Mutating a nanobody against acylphosphatase

The target is acylphosphatase from Lactobacillaceae: MRAVTLQASGRVQGVGFRWATKVAADKCGVNGIVRNLMDGSVFIEAEGEDQRVQVFIDVIKQSPTDFGKVNKLIVNDVEPQNYHNFRITN

The starting nanobody, numbered sequentially along its chain: QVQLQESGGGLVQAGGSLRLSCTTSGRTFGIILMSWFRQAPGEEREFVGAILLKTGKTYYADSVKGRFTISRDNAKNTFYLQMNSLKTEDTAVYYCAALAVEGRGGLYFLEGYWGQGTQVTVSS

Predicted structure:
């Protein structure tokens, strides 16, 4: 079990990035949340099996759609929250 | 849309090797990620490995690292799982899965796809 937070900066708000993140999380088999932050970045919590989480991080880093562009990604290891799905929150 | 078809499963003795294939078909703006999962009877689906197409980076579960290798053949739209030094605990149905970019009405979005699965049985 590995849990991380991600903070993605770039052209990431208002461009379908949160929905793309949820689809990626569901396909990678990780649970958590994604939401916009007031500074224009997107905050993600993701947890699951170690390699699934690493795959998810790398998918987000490459900017999964043409709608958004991730210029910077900050990743921190954290304690699991025991999510049972992946949700978009606000 | 993408269709996925696994092949190459079968019966093999412990210590042996087997290569699974996952052939993609259909139209898409690009596959981002191809993954392999497996599921033994009565167990949850387990991650085996993945390849990220933009960079070619591969990922493996600890239980298979050093024994399994993922590769691709772009000319054939095929991804492979080479399984070496097989153990009885590798017995499972193996699934390939794709994360792809799709287009509809001038919009782009991500979709996930699963294959039907192929049985691998490792006998002692």

Every structure and binding outcome described here is computed rather than measured.

1. Is the L52->H + L99->Y + L110->V variant a stronger binder than the current lead, the starting nanobody? No, it is predicted to be much weaker. In the lead, binder L52 rests against target D58 and Q62, L99 against target A24 and K27, and L110 against target A20, V23, P64 and T65. The variant cannot be placed reliably, so a poorer fit at these three leucine sites is only an inference.

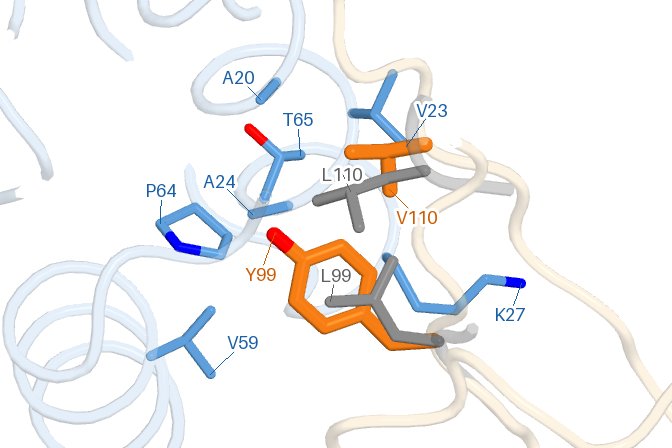
L99->Y and L110->V are overlaid on the earlier pose, with old side chains gray, new ones orange and target residues, including A20, V23, A24 and K27, blue. The close-ups each come from a single predicted structure, whose polar contacts are dashed; the text goes by what most predictions agree on, which may be fewer bonds.

2. Is binding impaired by I32->M + K54->Q + L99->Y? Yes, predicted binding is impaired. Binder I32 normally touches target P64, and binder K54 lies against target Q62. Both rounds containing L99->Y lose and give no dependable pose, which suggests, without proving, that tyrosine is too bulky beside target A24 and K27.

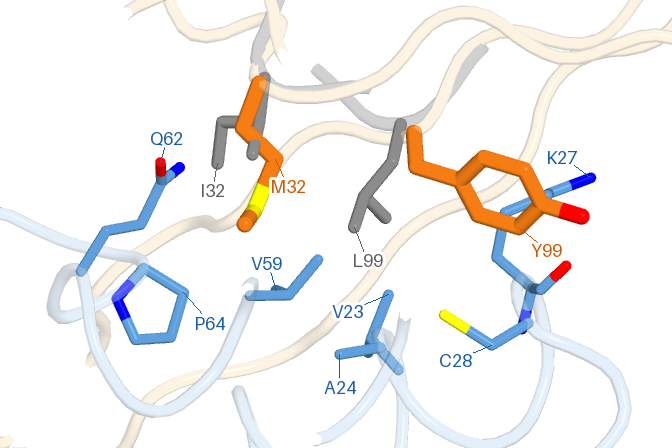
L99->Y and I32->M are overlaid on the earlier pose near target A24, K27, Q62 and P64.

3. Will the target be bound less tightly after L52->R + L110->F? Yes, far less tightly in the prediction. Arginine might seem a natural partner for target D58, and phenylalanine for the nonpolar target residues A20 and V23. Both are larger than leucine, however, and crowding is possible, though no clear pose emerges to confirm it.

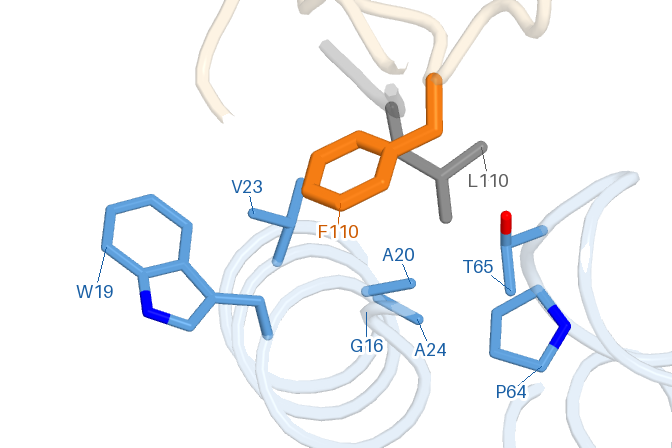
L110->F is shown with target W19, A20, V23 and P64.

4. Does K57->A + L107->R make a stronger binder than the current lead? No, the model makes it weaker, and its placement is uncertain. Alanine cannot keep the salt bridge from binder K57 to target D58, while arginine puts a charge where binder L107 meets the ring of target F67. Either change could be responsible.

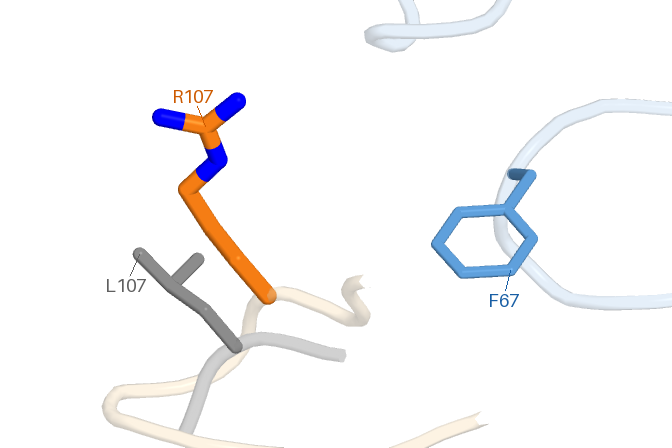
L107->R is shown with target F67.

5. Does binding suffer with Y59->W + Y108->F? Yes, it is predicted to suffer badly. Binder Y59 lies across target Q54, V55 and D58 and hydrogen-bonds to D58, while binder Y108 leans on target F67. Both replacements stay aromatic but lack the hydroxyl, and tryptophan is also larger. With no trustworthy pose, the cause remains open.

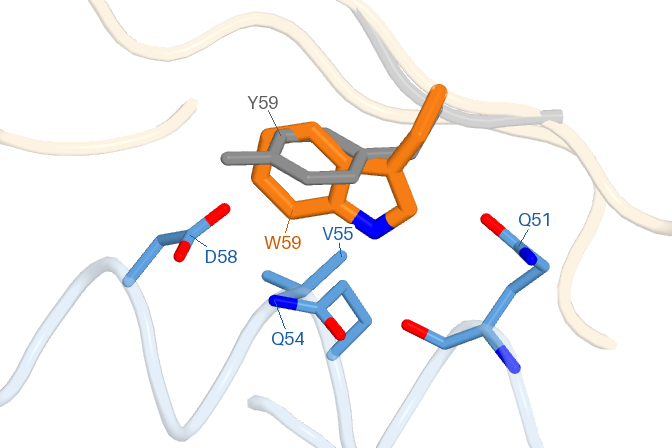
Y59->W is overlaid on the earlier pose beside target Q51, Q54, V55 and D58.

6. Will the target be held less tightly after L33->M + Y59->F? Yes, the computed hold is far looser. Methionine changes the shape of binder L33, which sits against target V55. Phenylalanine keeps the ring at binder position 59 but cannot hydrogen-bond to target D58. That loss is a plausible cause, although the variant has no settled pose.

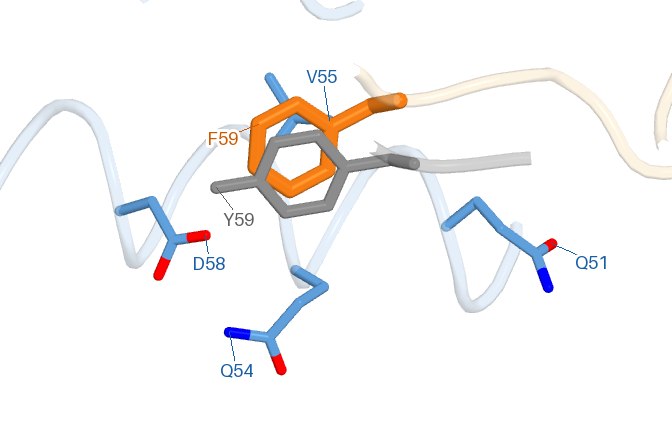
Y59->F is shown with target Q51, Q54, V55 and D58.

7. Is the L52->K + Y108->R variant stronger than the current lead? No, it is expected to bind much more weakly. Long, positively charged side chains replace the leucine beside target D58 and Q62 and the tyrosine on target F67. No convincing complex results. As in round 3, offering target D58 another positive charge is apparently not enough.

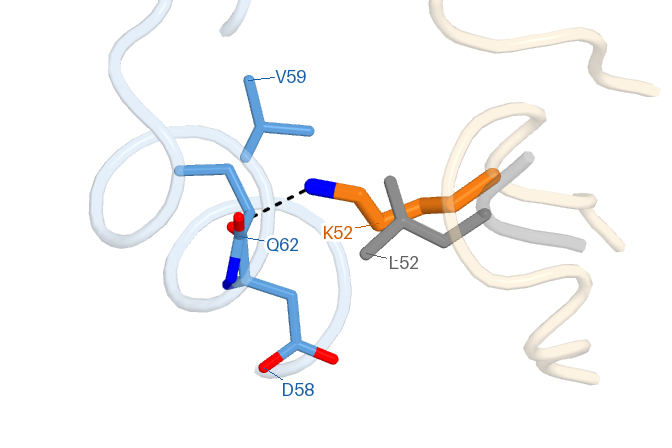
L52->K is shown with target D58, V59 and Q62.

8. Is binding impaired by L52->N + Y108->S? Not at all; predicted binding is enhanced, and this variant becomes the current lead. Binder N52 only grazes target D58 and Q62, where leucine makes fuller contact, and binder S108 still meets target F67. These contacts do not explain the gain, though a small residue at 108 may let CDR3 settle more easily.

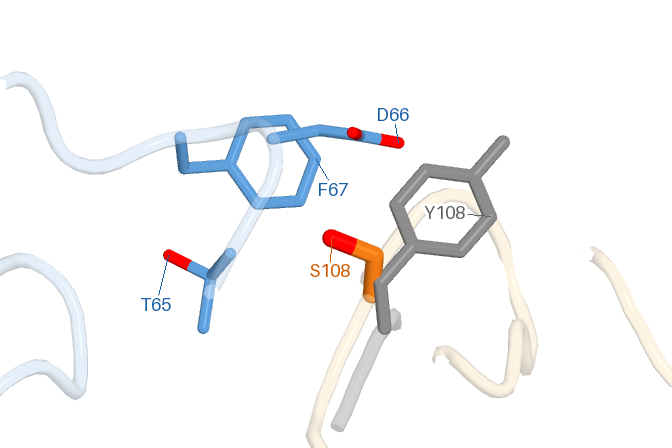
Y108->S is shown with target T65, D66 and F67.

9. Will the target be bound less tightly after K54->Y + Y59->M? Yes, much less tightly, according to the model. Binder K54 hardly reaches target Q62 in the current lead, whereas binder Y59 retains its broad contact and its hydrogen bond to target D58. Methionine offers neither ring nor hydroxyl, making it the likelier culprit, but the variant's position is unresolved.

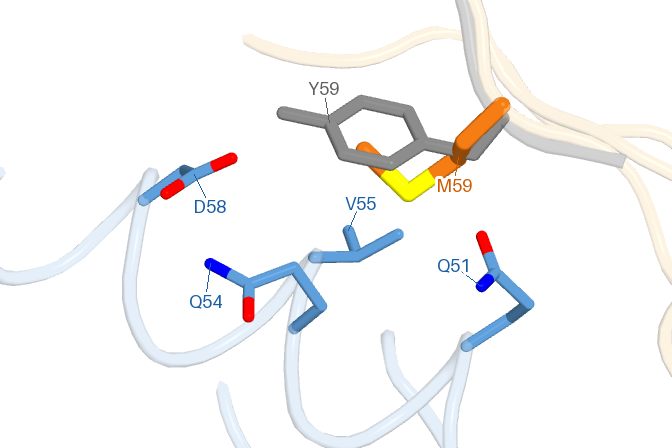
Y59->M is overlaid on the earlier pose beside target Q51, Q54, V55 and D58.

10. Does Y59->R + A98->W + S108->Y give a stronger binder than the current lead? No, the prediction is far weaker binding. The binder loses its tyrosine on target Q54, V55 and D58, gains a large ring where A98 just brushes target K27, and regains bulk beside target F67. Any of these might account for the lack of a reliable pose.

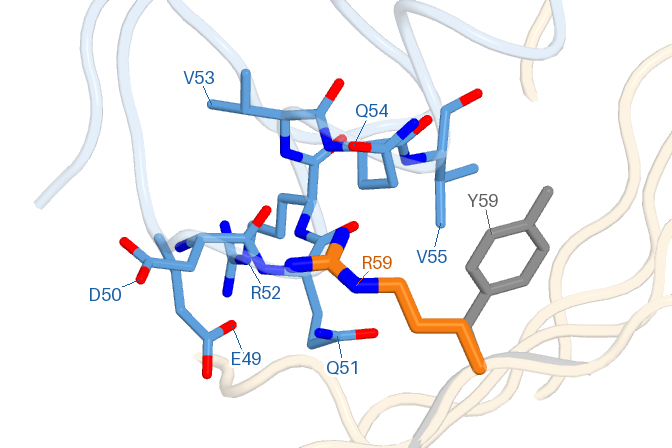
Y59->R is overlaid on the earlier pose beside target residues E49 through V55.

11. Is binding harmed by N52->L + L110->F? Yes, modelled binding is weaker. The restored binder L52 touches target Q62. Binder F110 keeps target A20 and V23 but exchanges P64 for A24 and V59. The ring can therefore find room here, though it may suit this patch less well than leucine does.

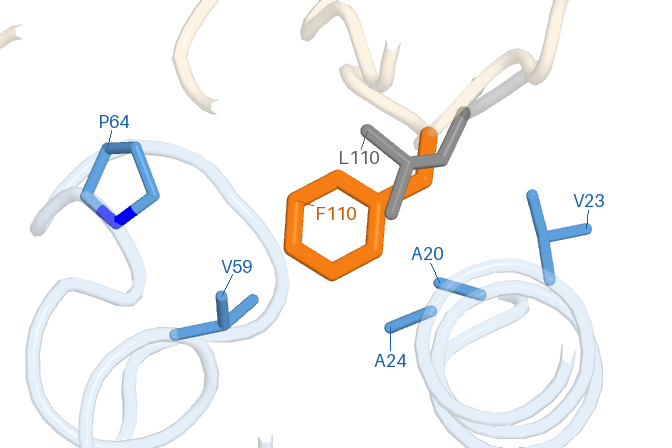
L110->F is shown with target A20, V23, A24, V59 and P64.

12. Will the grip on the target loosen after K54->L + G106->N? Yes, it is predicted to loosen greatly. Binder K54 and G106 only skim target Q62 and F67, respectively, and the variant cannot be positioned with confidence, so contacts explain little. Losing the lysine's charge or the glycine's backbone freedom could matter.

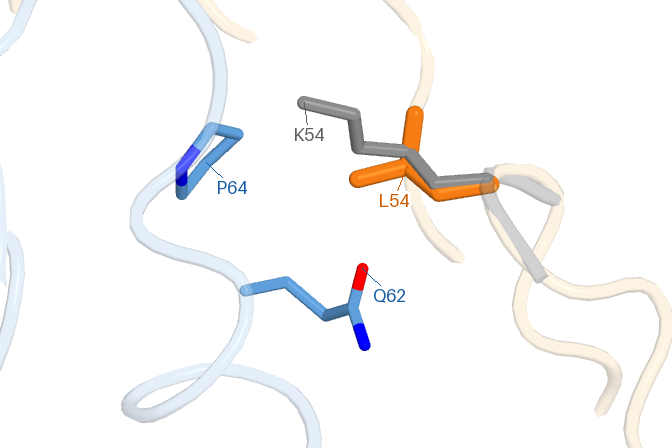
K54->L is shown with target Q62 and P64.

13. Is the N52->L + A97->D + E102->Q variant a stronger binder than the current lead? Yes, it is predicted to be stronger, and all three mutations carry forward. Binder L52 again rests on target D58 and Q62. Where binder A97 scarcely reaches target K27, D97 lies against it and forms a salt bridge. Binder position 102 has no steady contact before or after, and binder L99 loses its contact with target V23. The new charge pair is an appealing explanation, but it is not tested alone.

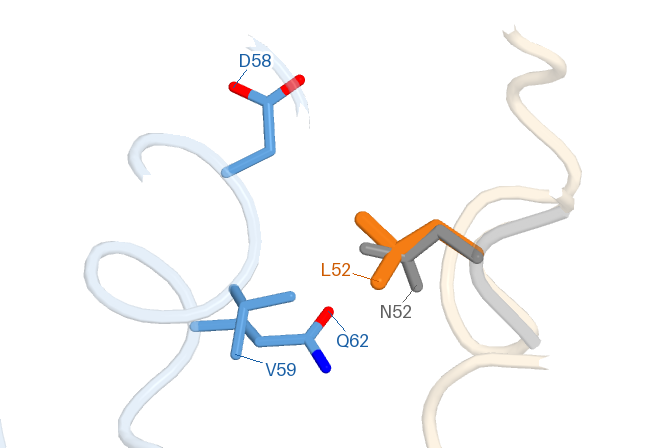
N52->L is shown with target D58, V59 and Q62.

14. Is binding impaired by L33->E + D97->Y? Yes, severely in the prediction, which yields no dependable pose. Glutamate brings a charge to the binder site facing nonpolar target V55, and tyrosine cannot keep the salt bridge to target K27. Both mutations plausibly spoil a chemical match.

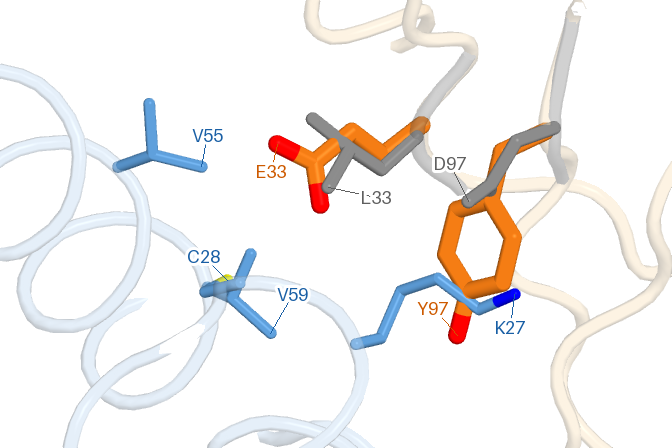
L33->E and D97->Y are overlaid on the earlier pose near target K27, C28, V55 and V59.

15. Will the target be bound less tightly when L52->R + L110->F is applied to the current lead? Yes, far less tightly, as computed. The two leucines being replaced contact target D58 and Q62 and target A20 and V23, respectively. As in round 3, no clear pose forms, so the mutations adopted since then do not appear to compensate.

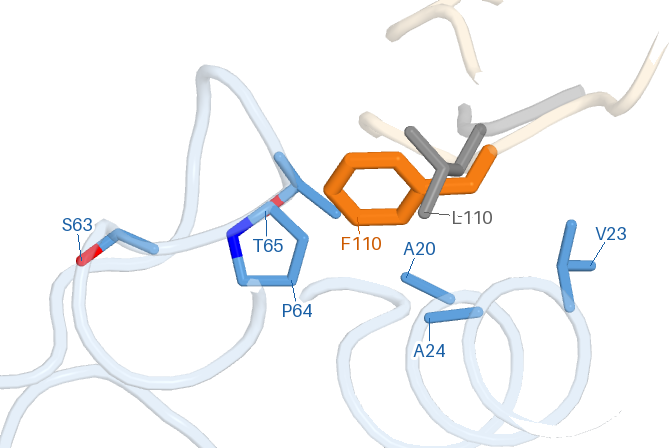
L110->F is overlaid on the earlier pose near target A20, V23, A24 and P64.

16. Does M34->I + G106->F make a stronger binder than the current lead? Yes, it is modelled as stronger and takes over as the lead. Binder F106 rests against target F67, which glycine hardly reaches, while binder position 34 makes no lasting contact with either side chain. Contact between the two aromatic rings probably helps, although an indirect effect of I34 cannot be excluded.

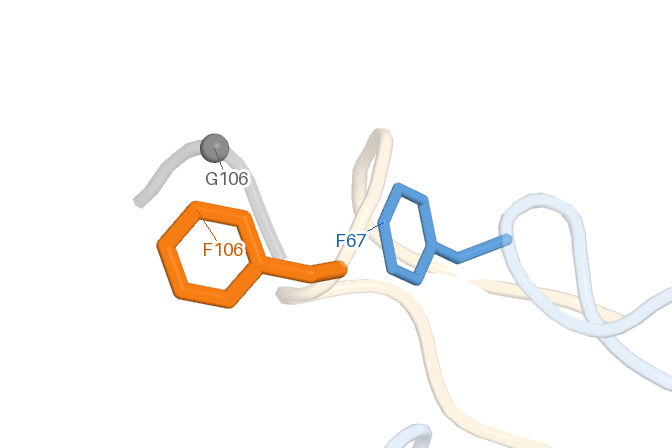
G106->F is shown beside target F67, with the old binder overlaid on the new pose.

17. Does binding suffer with D97->N + L110->N? Yes, predicted binding falls sharply. Binder N97 still touches target K27 but has no salt bridge. Binder N110 leaves target A20, V23 and A24 and merely brushes K27. Binder F106 and S108 also lose their hold on target F67 and D66, although binder L99 gains target V23 and V59. The lost charge pair and nonpolar contact may together unseat CDR3.

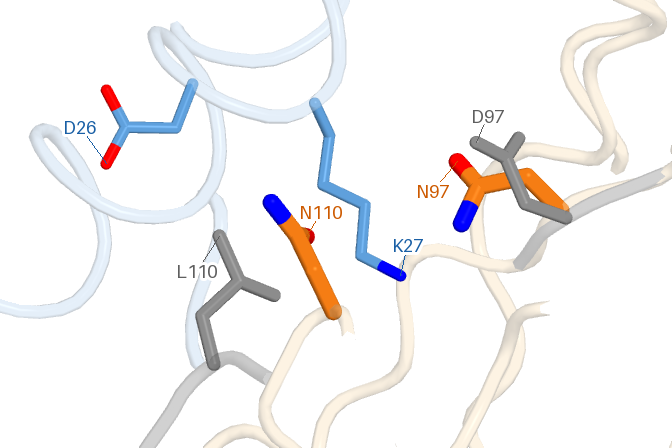
L110->N and D97->N are shown near target D26 and K27, with the old binder overlaid on the new pose.

18. Will the target be held less tightly after L33->I + S108->Y? Yes, the expected hold is much weaker. Binder I33 keeps the contact with target V55. Binder Y108 touches target D66 and F67 but lacks serine's hydrogen bond to the D66 backbone, and binder F106 loses target F67. The tyrosine may be displacing its neighbour from that ring.

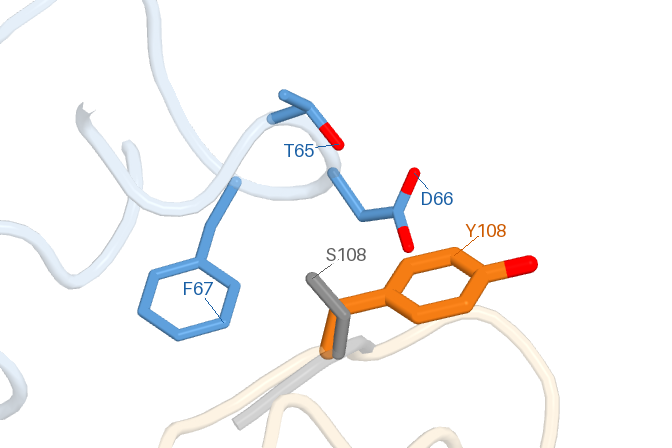
S108->Y is shown with target T65, D66 and F67.

The best design overall comes from round 16: QVQLQESGGGLVQAGGSLRLSCTTSGRTFGIILISWFRQAPGEEREFVGAILLKTGKTYYADSVKGRFTISRDNAKNTFYLQMNSLKTEDTAVYYCDALAVQGRGFLSFLEGYWGQGTQVTVSS

It differs from the start by M34->I + A97->D + E102->Q + G106->F + Y108->S, with position 52 back to leucine. It is predicted to bind far better than the starting nanobody, and confidence in its modelled interface is moderate.

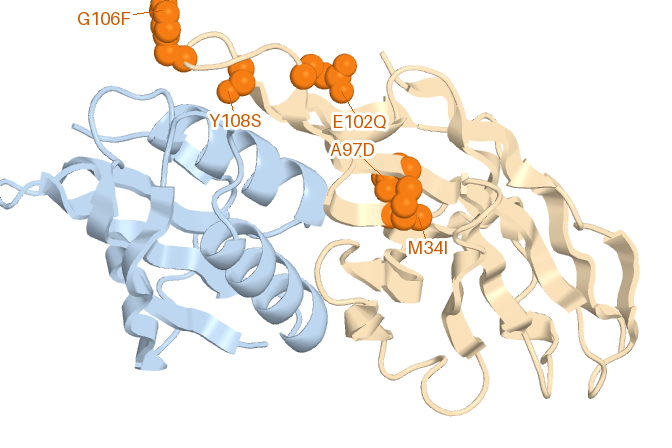
The final complex is shown with the target pale blue, the binder pale orange and the side chains that differ from the start as orange spheres.

Because mutations always come in groups here, what the target wants at any single position is an inference. Along the target helix from Q51 to Q62, the predictions favor keeping binder Y59, whose ring covers target Q54 and V55 and whose hydroxyl can bond to target D58. Around it, binder L33 meets target V55, K57 pairs with target D58, K54 touches target Q62, and the unmutated F47 lies on target Q51 and R52. Leucine and asparagine both appear in leads at binder position 52, while histidine, lysine and arginine appear only in much poorer variants.

In CDR3, the predictions favor leucines at 99 and 110 against target A20, V23, A24 and K27, and an acidic residue at 97 to pair with target K27, which framework W114 also touches. At the target loop, they favor an aromatic residue at binder 106 for target F67 and a small hydrogen-bonding residue at binder 108 for the backbone of target D66. They argue against replacing binder Y59 or L33, removing the charge at 97, putting tyrosine at 99, returning bulk to 108, or exchanging L110 for a smaller, aromatic or polar side chain.